# Side-chain changes in a minibinder for ribosomal protein uL10

The target is large ribosomal subunit protein uL10 from Alphaproteobacteria.

Target sequence: MNRKQKEELVDTLHKYFVDSSSIIVTHINGLTVSQSTELRTIMRNSNCKFKVTKNRIAKLALKKTKYEYLENLFNGPTAIGLSEDTILPAKLLVKFAKESEKITIIGGGLPSKSLSVDEINNLANLPSLDEVRSKLIGLVNGSAEKLLRTVVEPSTGLTRILNMKKS

Starting binder sequence: SLRAVIARYRRALLEALRDDPNPRISDMARFVLERSDQLGHGDDPDGQLRRYLAALDEYGAAHPEMRPAADALRQLLRLGQ

Modelled complex:
């Protein structure tokens, strides 16, 4: 890799750090091509990025960002998850780390705020938009189903229809 | 602080639900955001949470068919407290 290519990688990664609202640093040991493709696809579908990093490049890219404190995490076989979403990188990578011993969470953070592995696990427990939406849809449909059964009964059917029209 | 992060998460969640294609969900989230703004302004995450929870209580009372969903969202927003 020549000096120009190295500078371009640093500049590209620097822009990712500046634009990100959360960064999770992991160690990757022996991830298969299939597992790597699956992880990248899941991250991309959630508007997250997953990057295997060269430690020297990452340390240079961190300079003059709100993530400079992450420098000491970049040792060994590092990869990062980053996003403009505060919890999605933590949520997705913690899940993958539980399902595969090949990914280990070593730390992360938010702009100017370091997060311990325990704090990252806590953020990962917060529900995603999709999980919240799925739960709410289930409860809304359950209420509608209950009201529909009431409408089938002759003595109360009209009342249910009027109740469904309330906002 | 981590509380400030969770407060940003709660706001972003409600804004996304406000834009949900299911009108029962989007109407509830819109009410919570608008009613919270009417109940007050505050920089602190605890104040923000209190206003969201109060708005959800009001919505569930006014819309009994939505009470299970309002209660579930109420409980979800309390995570990380």
């Amino acid at each position: 890799m020549n000096r120009k290519q190295k500078e371009e990688l640093v500049d590209t990664l620097h822009k990712y750090f500046v634009d990100s609202s959360s960064i999770i640093v992991t160690h990757i040991n022996g991830l298969t091509v299939s597992q790597s493709t699956e992880l990248r696809t899941i991250m991309r579908n959630s508007n997250c990025k997953f990057k295997v990093t060269k430690n020297r490049i990452a340390k240079l890219a961190l300079k003059k960002t709100k993530y400079e404190y992450l420098e000491n995490l970049f040792n060994g076989p590092t990869a990062i998850g980053l996003s403009e979403d505060t919890i999605l990188p933590a949520k997705l990578l913690v899940k993958f780390a539980k399902e595969s011993e090949k990914i280990t969470i070593i730390g992360g953070g938010l702009p100017s705020k370091s997060l311990s592995v325990d704090e990252i696990n806590n953020l990962a427990n917060l529900p995603s938009l999709d999980e919240v939406r799925s739960k709410l849809i289930g409860l809304v449909n359950g209420s509608a189903e209950k009201l529909l059964r009431t409408v089938v009964e002759p003595s109360t059917g009209l009342t249910r229809i009027l109740n469904m029209k309330k906002s | 602080s981590l509380r400030a992060v969770i407060a940003r998460y709660r706001r972003a969640l409600l804004e996304a639900l406000r834009d949900d294609p299911n009108p029962r969900i989007s109407d509830m989230a819109r009410f919570v955001l608008e009613r919270s703004d009417q109940l007050g302004h505050g920089d602190d995450p605890d104040g923000q949470l209190r206003r969201y929870l109060a708005a959800l209580d009001e919505y569930g009372a006014a819309h009994p068919e939505m009470r299970p969903a309002a209660d579930a969202l109420r409980q979800l927003l309390r995570l990380g407290q």

All structures and effects on binding described here come from computation, and none has been measured.

## Helix 1 at target L110

The first variant, R8V, is predicted to strengthen binding. R8, on the binder's first helix, has no persistent contact with the target, whereas the valine rests against L110 on a target strand. A leucine offers nothing to an arginine's charge, so the gain probably comes from giving it a compact, nonpolar partner. V8 is carried forward.

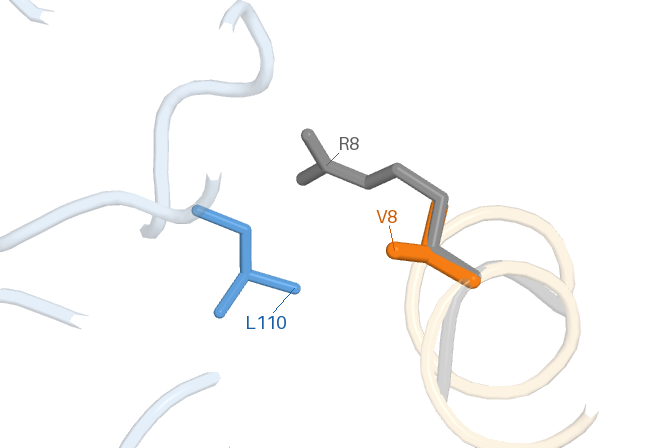
R8V beside target L110, with the old binder superimposed on the new pose, the old side chain in gray, the new one in orange and the target residue in blue. Here and below, any dashes link polar atoms that lie close in one sampled model; only those that persist from model to model count as bonds in the text.

## Helix 4 and the margins of the interface

L76I, in binder helix 4, is computed to be favorable. Leucine and isoleucine both lie against target P127 and V132, so the contacts alone do not explain the difference. Moving the branch closer to the backbone may give a snugger fit to the same nonpolar surface. I76 joins V8 in the best design so far.

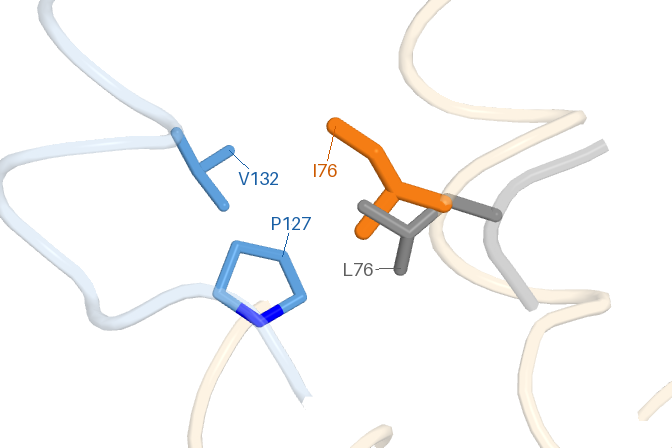
L76I with target P127 and V132.

The combination of S26R, H41G and R67K leaves predicted binding about where it was. None of these binder positions holds a stable contact with the target before or after mutation, which is presumably why even sizeable changes of bulk and charge have little net effect. The mutations are not kept.

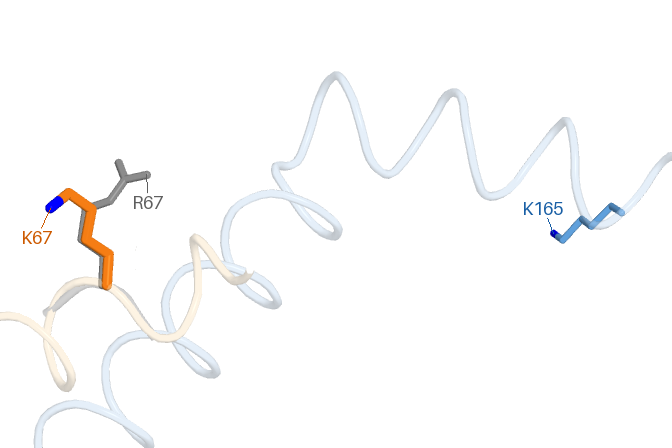
R67K, shown with target K165.

Together, A4W, A12H and L79M are predicted to weaken binding. The binder's A4 and A12 only graze target K113 and T86, respectively, and the larger rings make fuller contact with those same residues. Binder M79 lies against target L126 and P127, just as the leucine does. Nothing in these contacts explains the loss, and no single mutation can be blamed, but the variant shows that more contact need not mean a better predicted interface. All three mutations are dropped.

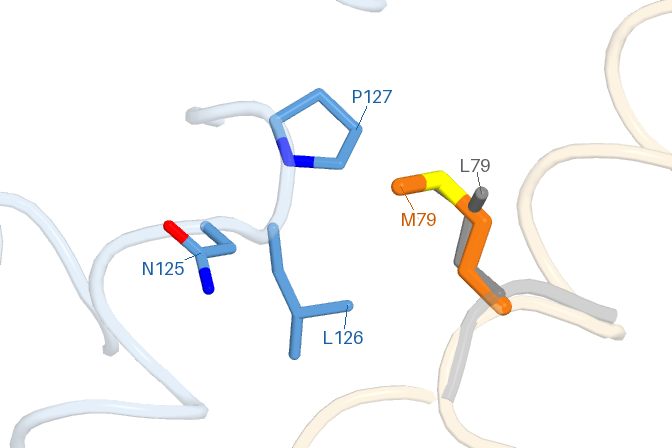
L79M near target N125, L126 and P127.

With L2M, R24K and D37E, computed binding is essentially unchanged. Binder M2 still sits against target E119 and N122, although the hydrogen bond from the L2 backbone to E119 is gone. Binder K24 leans on target V140 as the arginine does, plausibly through the aliphatic stem they share, and position 37 has no lasting target contact with either acid. The best design so far stays as it is.

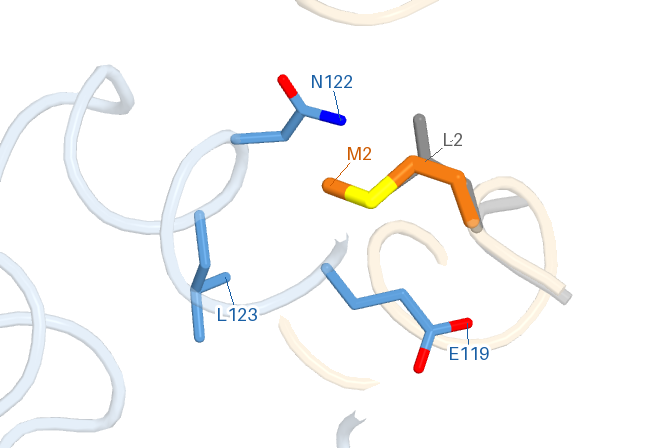
L2M alongside target E119, N122 and L123.

## Along the target helix from L129 to V140

D20P is predicted to weaken binding greatly. D20, in the loop after binder helix 1, lies against target R133 and forms a salt bridge with it. The proline variant cannot be placed reliably on the target, so there are no new contacts to read. Proline removes the charge, but it also restricts the backbone and lacks an amide hydrogen, and a distorted loop could account for so large an effect. D20 is retained.

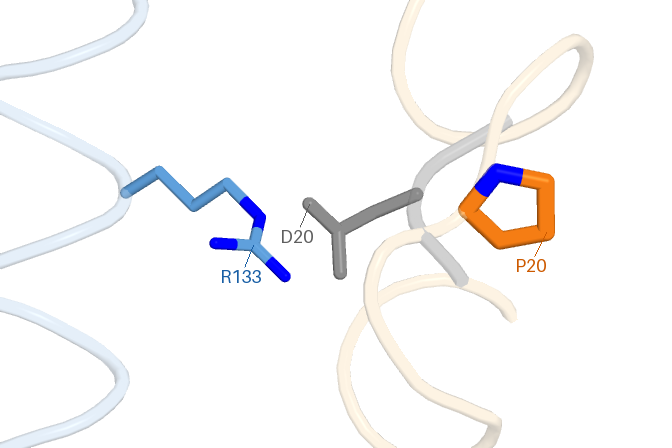
D20P and target R133, with the variant superimposed on the earlier design's pose.

At the same position, D20E is computed to be neutral. The glutamate preserves the salt bridge to target R133, though it no longer nestles against that residue as the aspartate does. The site seems to accommodate the extra methylene without profiting from it, and the aspartate stays.

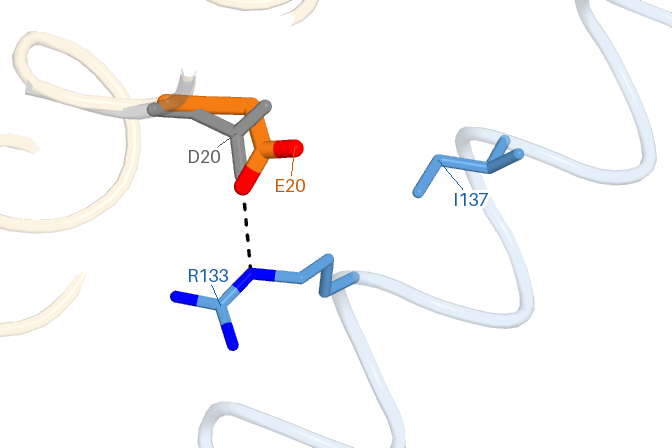
D20E with target R133 and I137.

Back on helix 1, L17V makes little difference to predicted binding. The binder's leucine reaches target L129, V132 and L136, while the shorter valine only brushes L129 and L136. One might expect a penalty for thinning this hydrophobic contact, and the modelled contacts do not say why none appears. L17 remains in place.

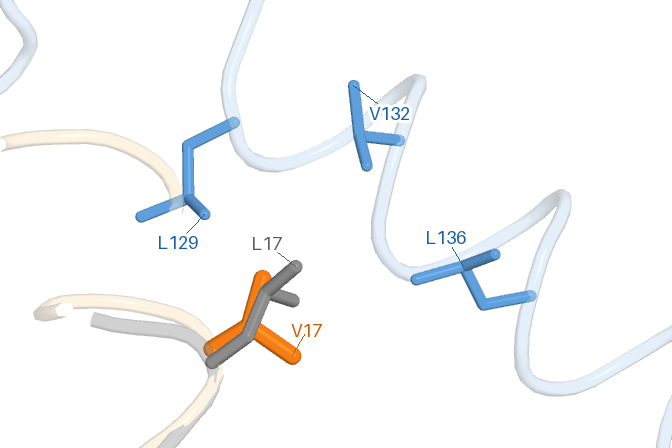
L17V facing target L129, V132 and L136.

A72G, in binder helix 4, is also neutral in the calculation. The alanine makes only glancing contact with target K135, L136 and L139, and the glycine still skims the two leucines. Elsewhere, the backbone hydrogen bond from binder L2 to target E119 disappears. The alanine's methyl group appears to contribute little, and the mutation is not adopted.

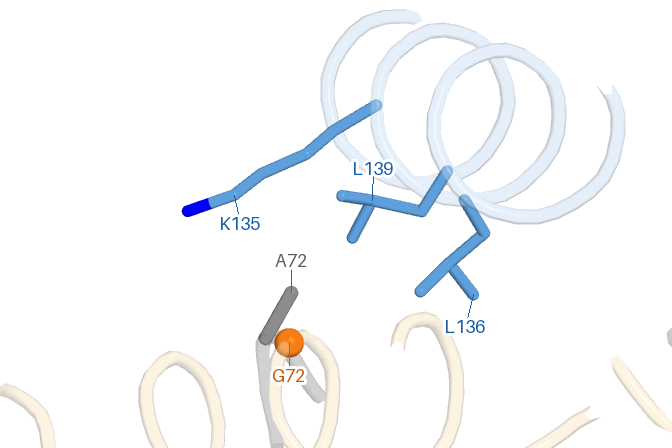
A72G near target K135, L136 and L139.

Combining L17V, R24S and A72R is computed to be strongly unfavorable. In the best design so far, binder L17 meets target L129, V132 and L136, binder R24 rests on target V140, and binder A72 is just within reach of target K135, L136 and L139. The variant yields no trustworthy bound arrangement to compare with this.

Because L17V alone is tolerated, suspicion falls on the other mutations or on the combination. An arginine at binder position 72 might crowd the target helix and bring a positive charge near its K135, while a serine at 24 may be too short to reach its V140. These possibilities cannot be separated here, and the variant is discarded.

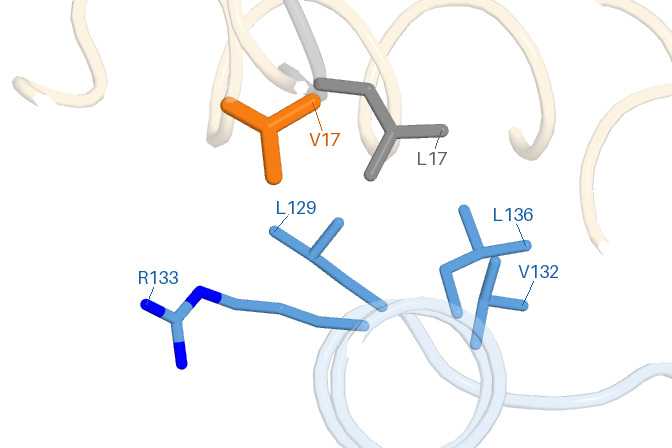
L17V with target L129, V132, R133 and L136, the variant being overlaid on the earlier design's pose.

A69E is predicted neither to strengthen nor to weaken binding appreciably. The alanine, on binder helix 4, lightly touches target L136, L139 and V140. The glutamate settles against L139 and V140 and hydrogen-bonds to the V140 backbone, while binder L2 loses its backbone hydrogen bond to target E119. The cost of stripping water from a carboxylate beside nonpolar residues may cancel what the new contacts offer. A69 is kept.

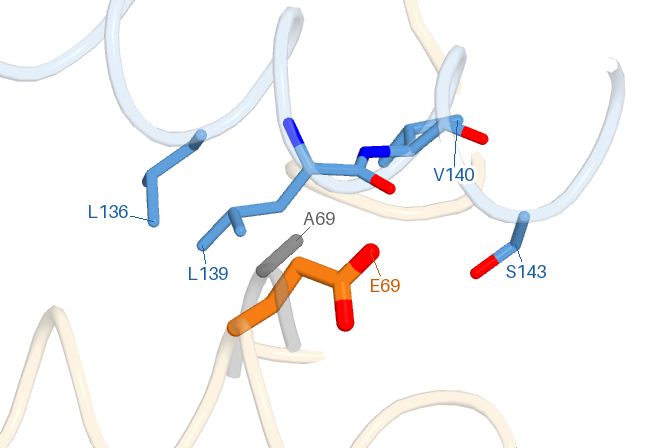
A69E with target L136, L139, V140 and S143.

Returning to the binder's loop, D20F leaves computed binding much the same. The salt bridge to target R133 is gone, but the ring lies against both R133 and I137. Binder L17 meanwhile loses its contact with target L129. Nonpolar packing apparently can stand in for the ion pair, which suggests that the trouble with proline lies more in its backbone than in the missing charge. The best design so far still carries only R8V and L76I.

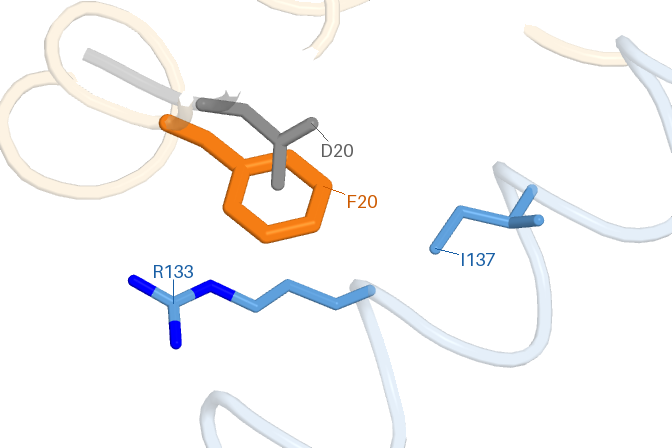
D20F beside target R133 and I137.

## Helix 1 at the target's E84–I87 loop and nearby strands

The variant with L2M, Y9W and A12Q is predicted to strengthen binding. Where binder A12 scarcely reaches target T86, the glutamine hydrogen-bonds to the backbone of E84 and T86, also bonds to the T86 side chain, and rests against D85. An amide suits such a loop, since it can both donate and accept hydrogen bonds and loop backbones often have polar groups free.

Binder Y9 contacts target T86, I87 and L126 and hydrogen-bonds to the backbone of P127. The tryptophan gives up that bond but spreads its larger ring against P127 as well as T86, I87 and L126. Binder M2 keeps target E119 and N122 as neighbors, loses the backbone hydrogen bond to E119 and adds L123. Binder V5 also picks up contact with target L110.

L2M has already appeared in a neutral variant, which hints that positions 9 and 12 matter more, but no mutation is isolated here. All three are carried forward.

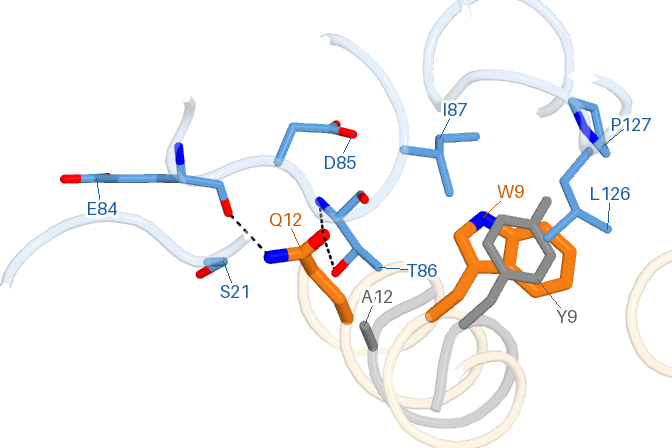
Y9W and A12Q with target S21, the E84–I87 loop, L126 and P127.

On this new background, V8D is computed to be highly unfavorable. The valine's contact with target L110 vanishes, and the aspartate finds no stable partner. The losses spread along the helix, as binder M2 parts from target N122, binder A4 from target K113 and binder V5 from target L115. A short, charged side chain is probably costly to bury against leucine and may shift this end of the helix. Arginine and aspartate both fare worse than valine here, which points to a preference for nonpolar character over either charge. V8 stays.

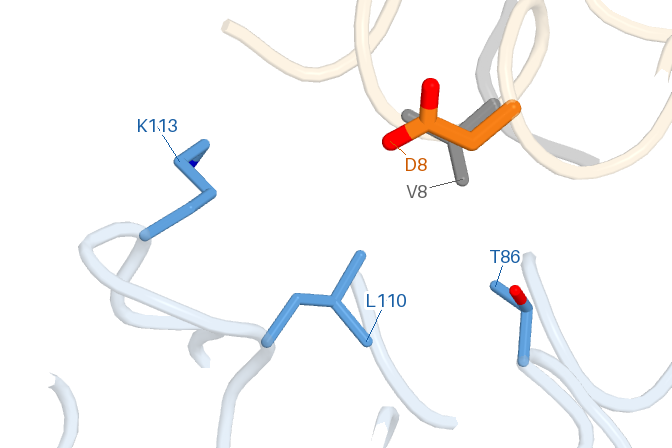
V8D with target T86, L110 and K113.

## Helices 1 and 2 across the binding face

R24K on its own has no appreciable effect on predicted binding. Both side chains extend from binder helix 2 to lie against target V140, consistent with a contact that relies on the hydrocarbon stem more than on the particular charged tip. The arginine is retained.

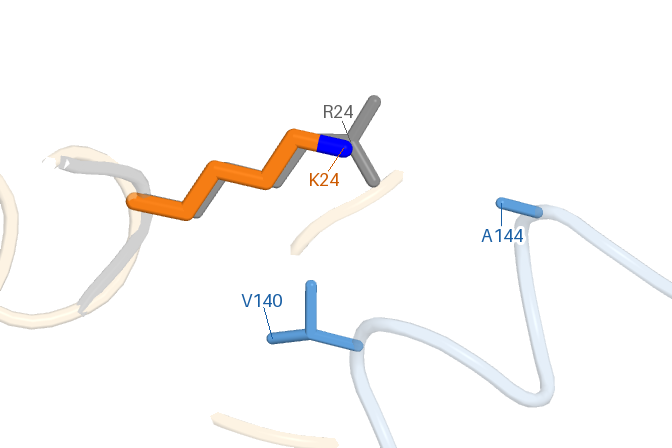
R24K near target V140 and A144.

Computed binding likewise holds steady with L17I. In the best design so far, the binder's leucine sits against target L129 and L136, whereas the isoleucine makes only light contact with L129, V132 and L136. As with valine, a looser aliphatic fit seems to be enough at this position. The mutation is not taken up.

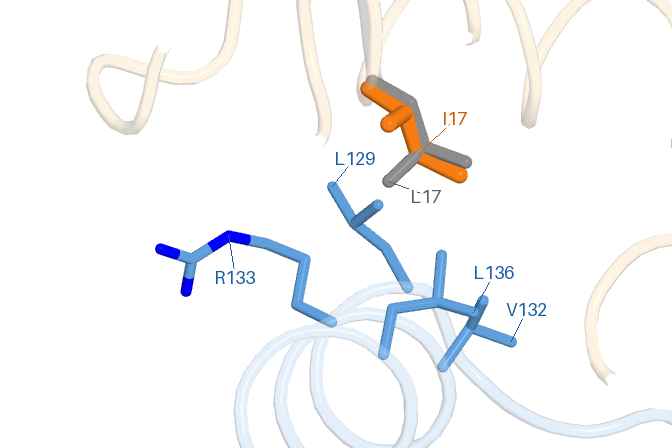
L17I with target L129, V132, R133 and L136.

Introducing I6Y, Q12G and R24L together is predicted to weaken binding. Binder Y6 makes fuller contact with target L126 than the isoleucine does, and binder L24 keeps the contact with target V140. The glycine, however, loses the glutamine's hydrogen bonds to target E84 and T86 and its contact with D85. Binder M2, A4 and V5 also come away from target L123, K113 and L110, respectively. Losing the hold on the loop is a plausible cause, as is glycine's poor helix propensity, but the other mutations may share the blame. None is kept.

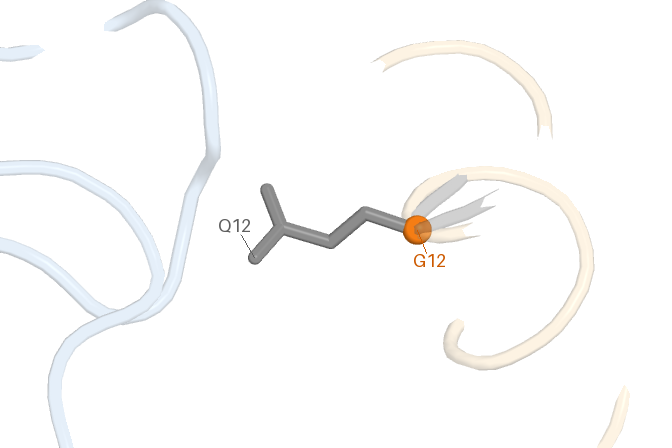
Q12G, with the old binder superimposed on the new pose and no target residue near enough to be drawn.

## The interface as a whole

The best design overall carries L2M, R8V, Y9W, A12Q and L76I. It is predicted to bind much more strongly than the starting design, and its interface is modelled with confidence.

Final binder sequence: SMRAVIAVWRRQLLEALRDDPNPRISDMARFVLERSDQLGHGDDPDGQLRRYLAALDEYGAAHPEMRPAADALRQILRLGQ

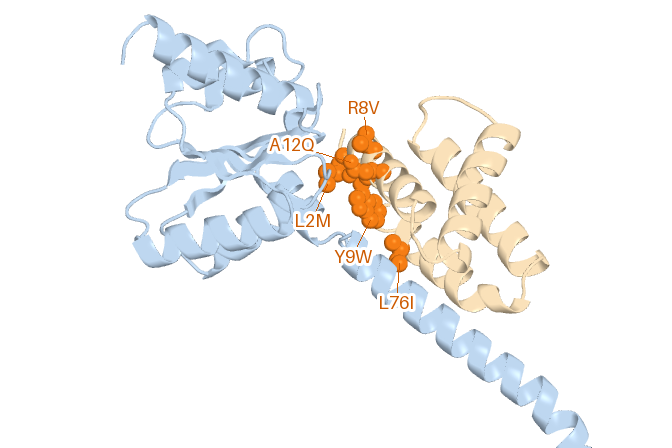
The whole final complex, with the target in pale blue, the binder in pale orange and the side chains that differ from the start as orange spheres.

The predictions favor a largely nonpolar face on binder helix 1, with a polar partner for the target's E84–I87 loop. The clearest preference is for a compact hydrophobic residue at binder position 8, against target L110, next to binder V5 on target L110, K113, L115 and L123. Methionine at 2, a large aromatic at 9 and a hydrogen-bonding glutamine at 12 are favored as a set. On helix 4, isoleucine is preferred to leucine at 76, against target V132.

The target's surface from L129 to V140 is also covered by the binder's nonpolar L13, A16, I25, M66 and P68, whose importance is untested. Nearby, the predictions allow some freedom: binder position 17 accepts leucine, isoleucine or valine, position 20 an acid or phenylalanine against target R133, and position 24 arginine or lysine against target V140.

The predictions argue against a charge at binder position 8, proline at 20 and the combination of L17V, R24S and A72R. Less certainly, they disfavor glycine or histidine at 12, each seen only with other mutations. They give no reason to add bulk merely to touch more of the target.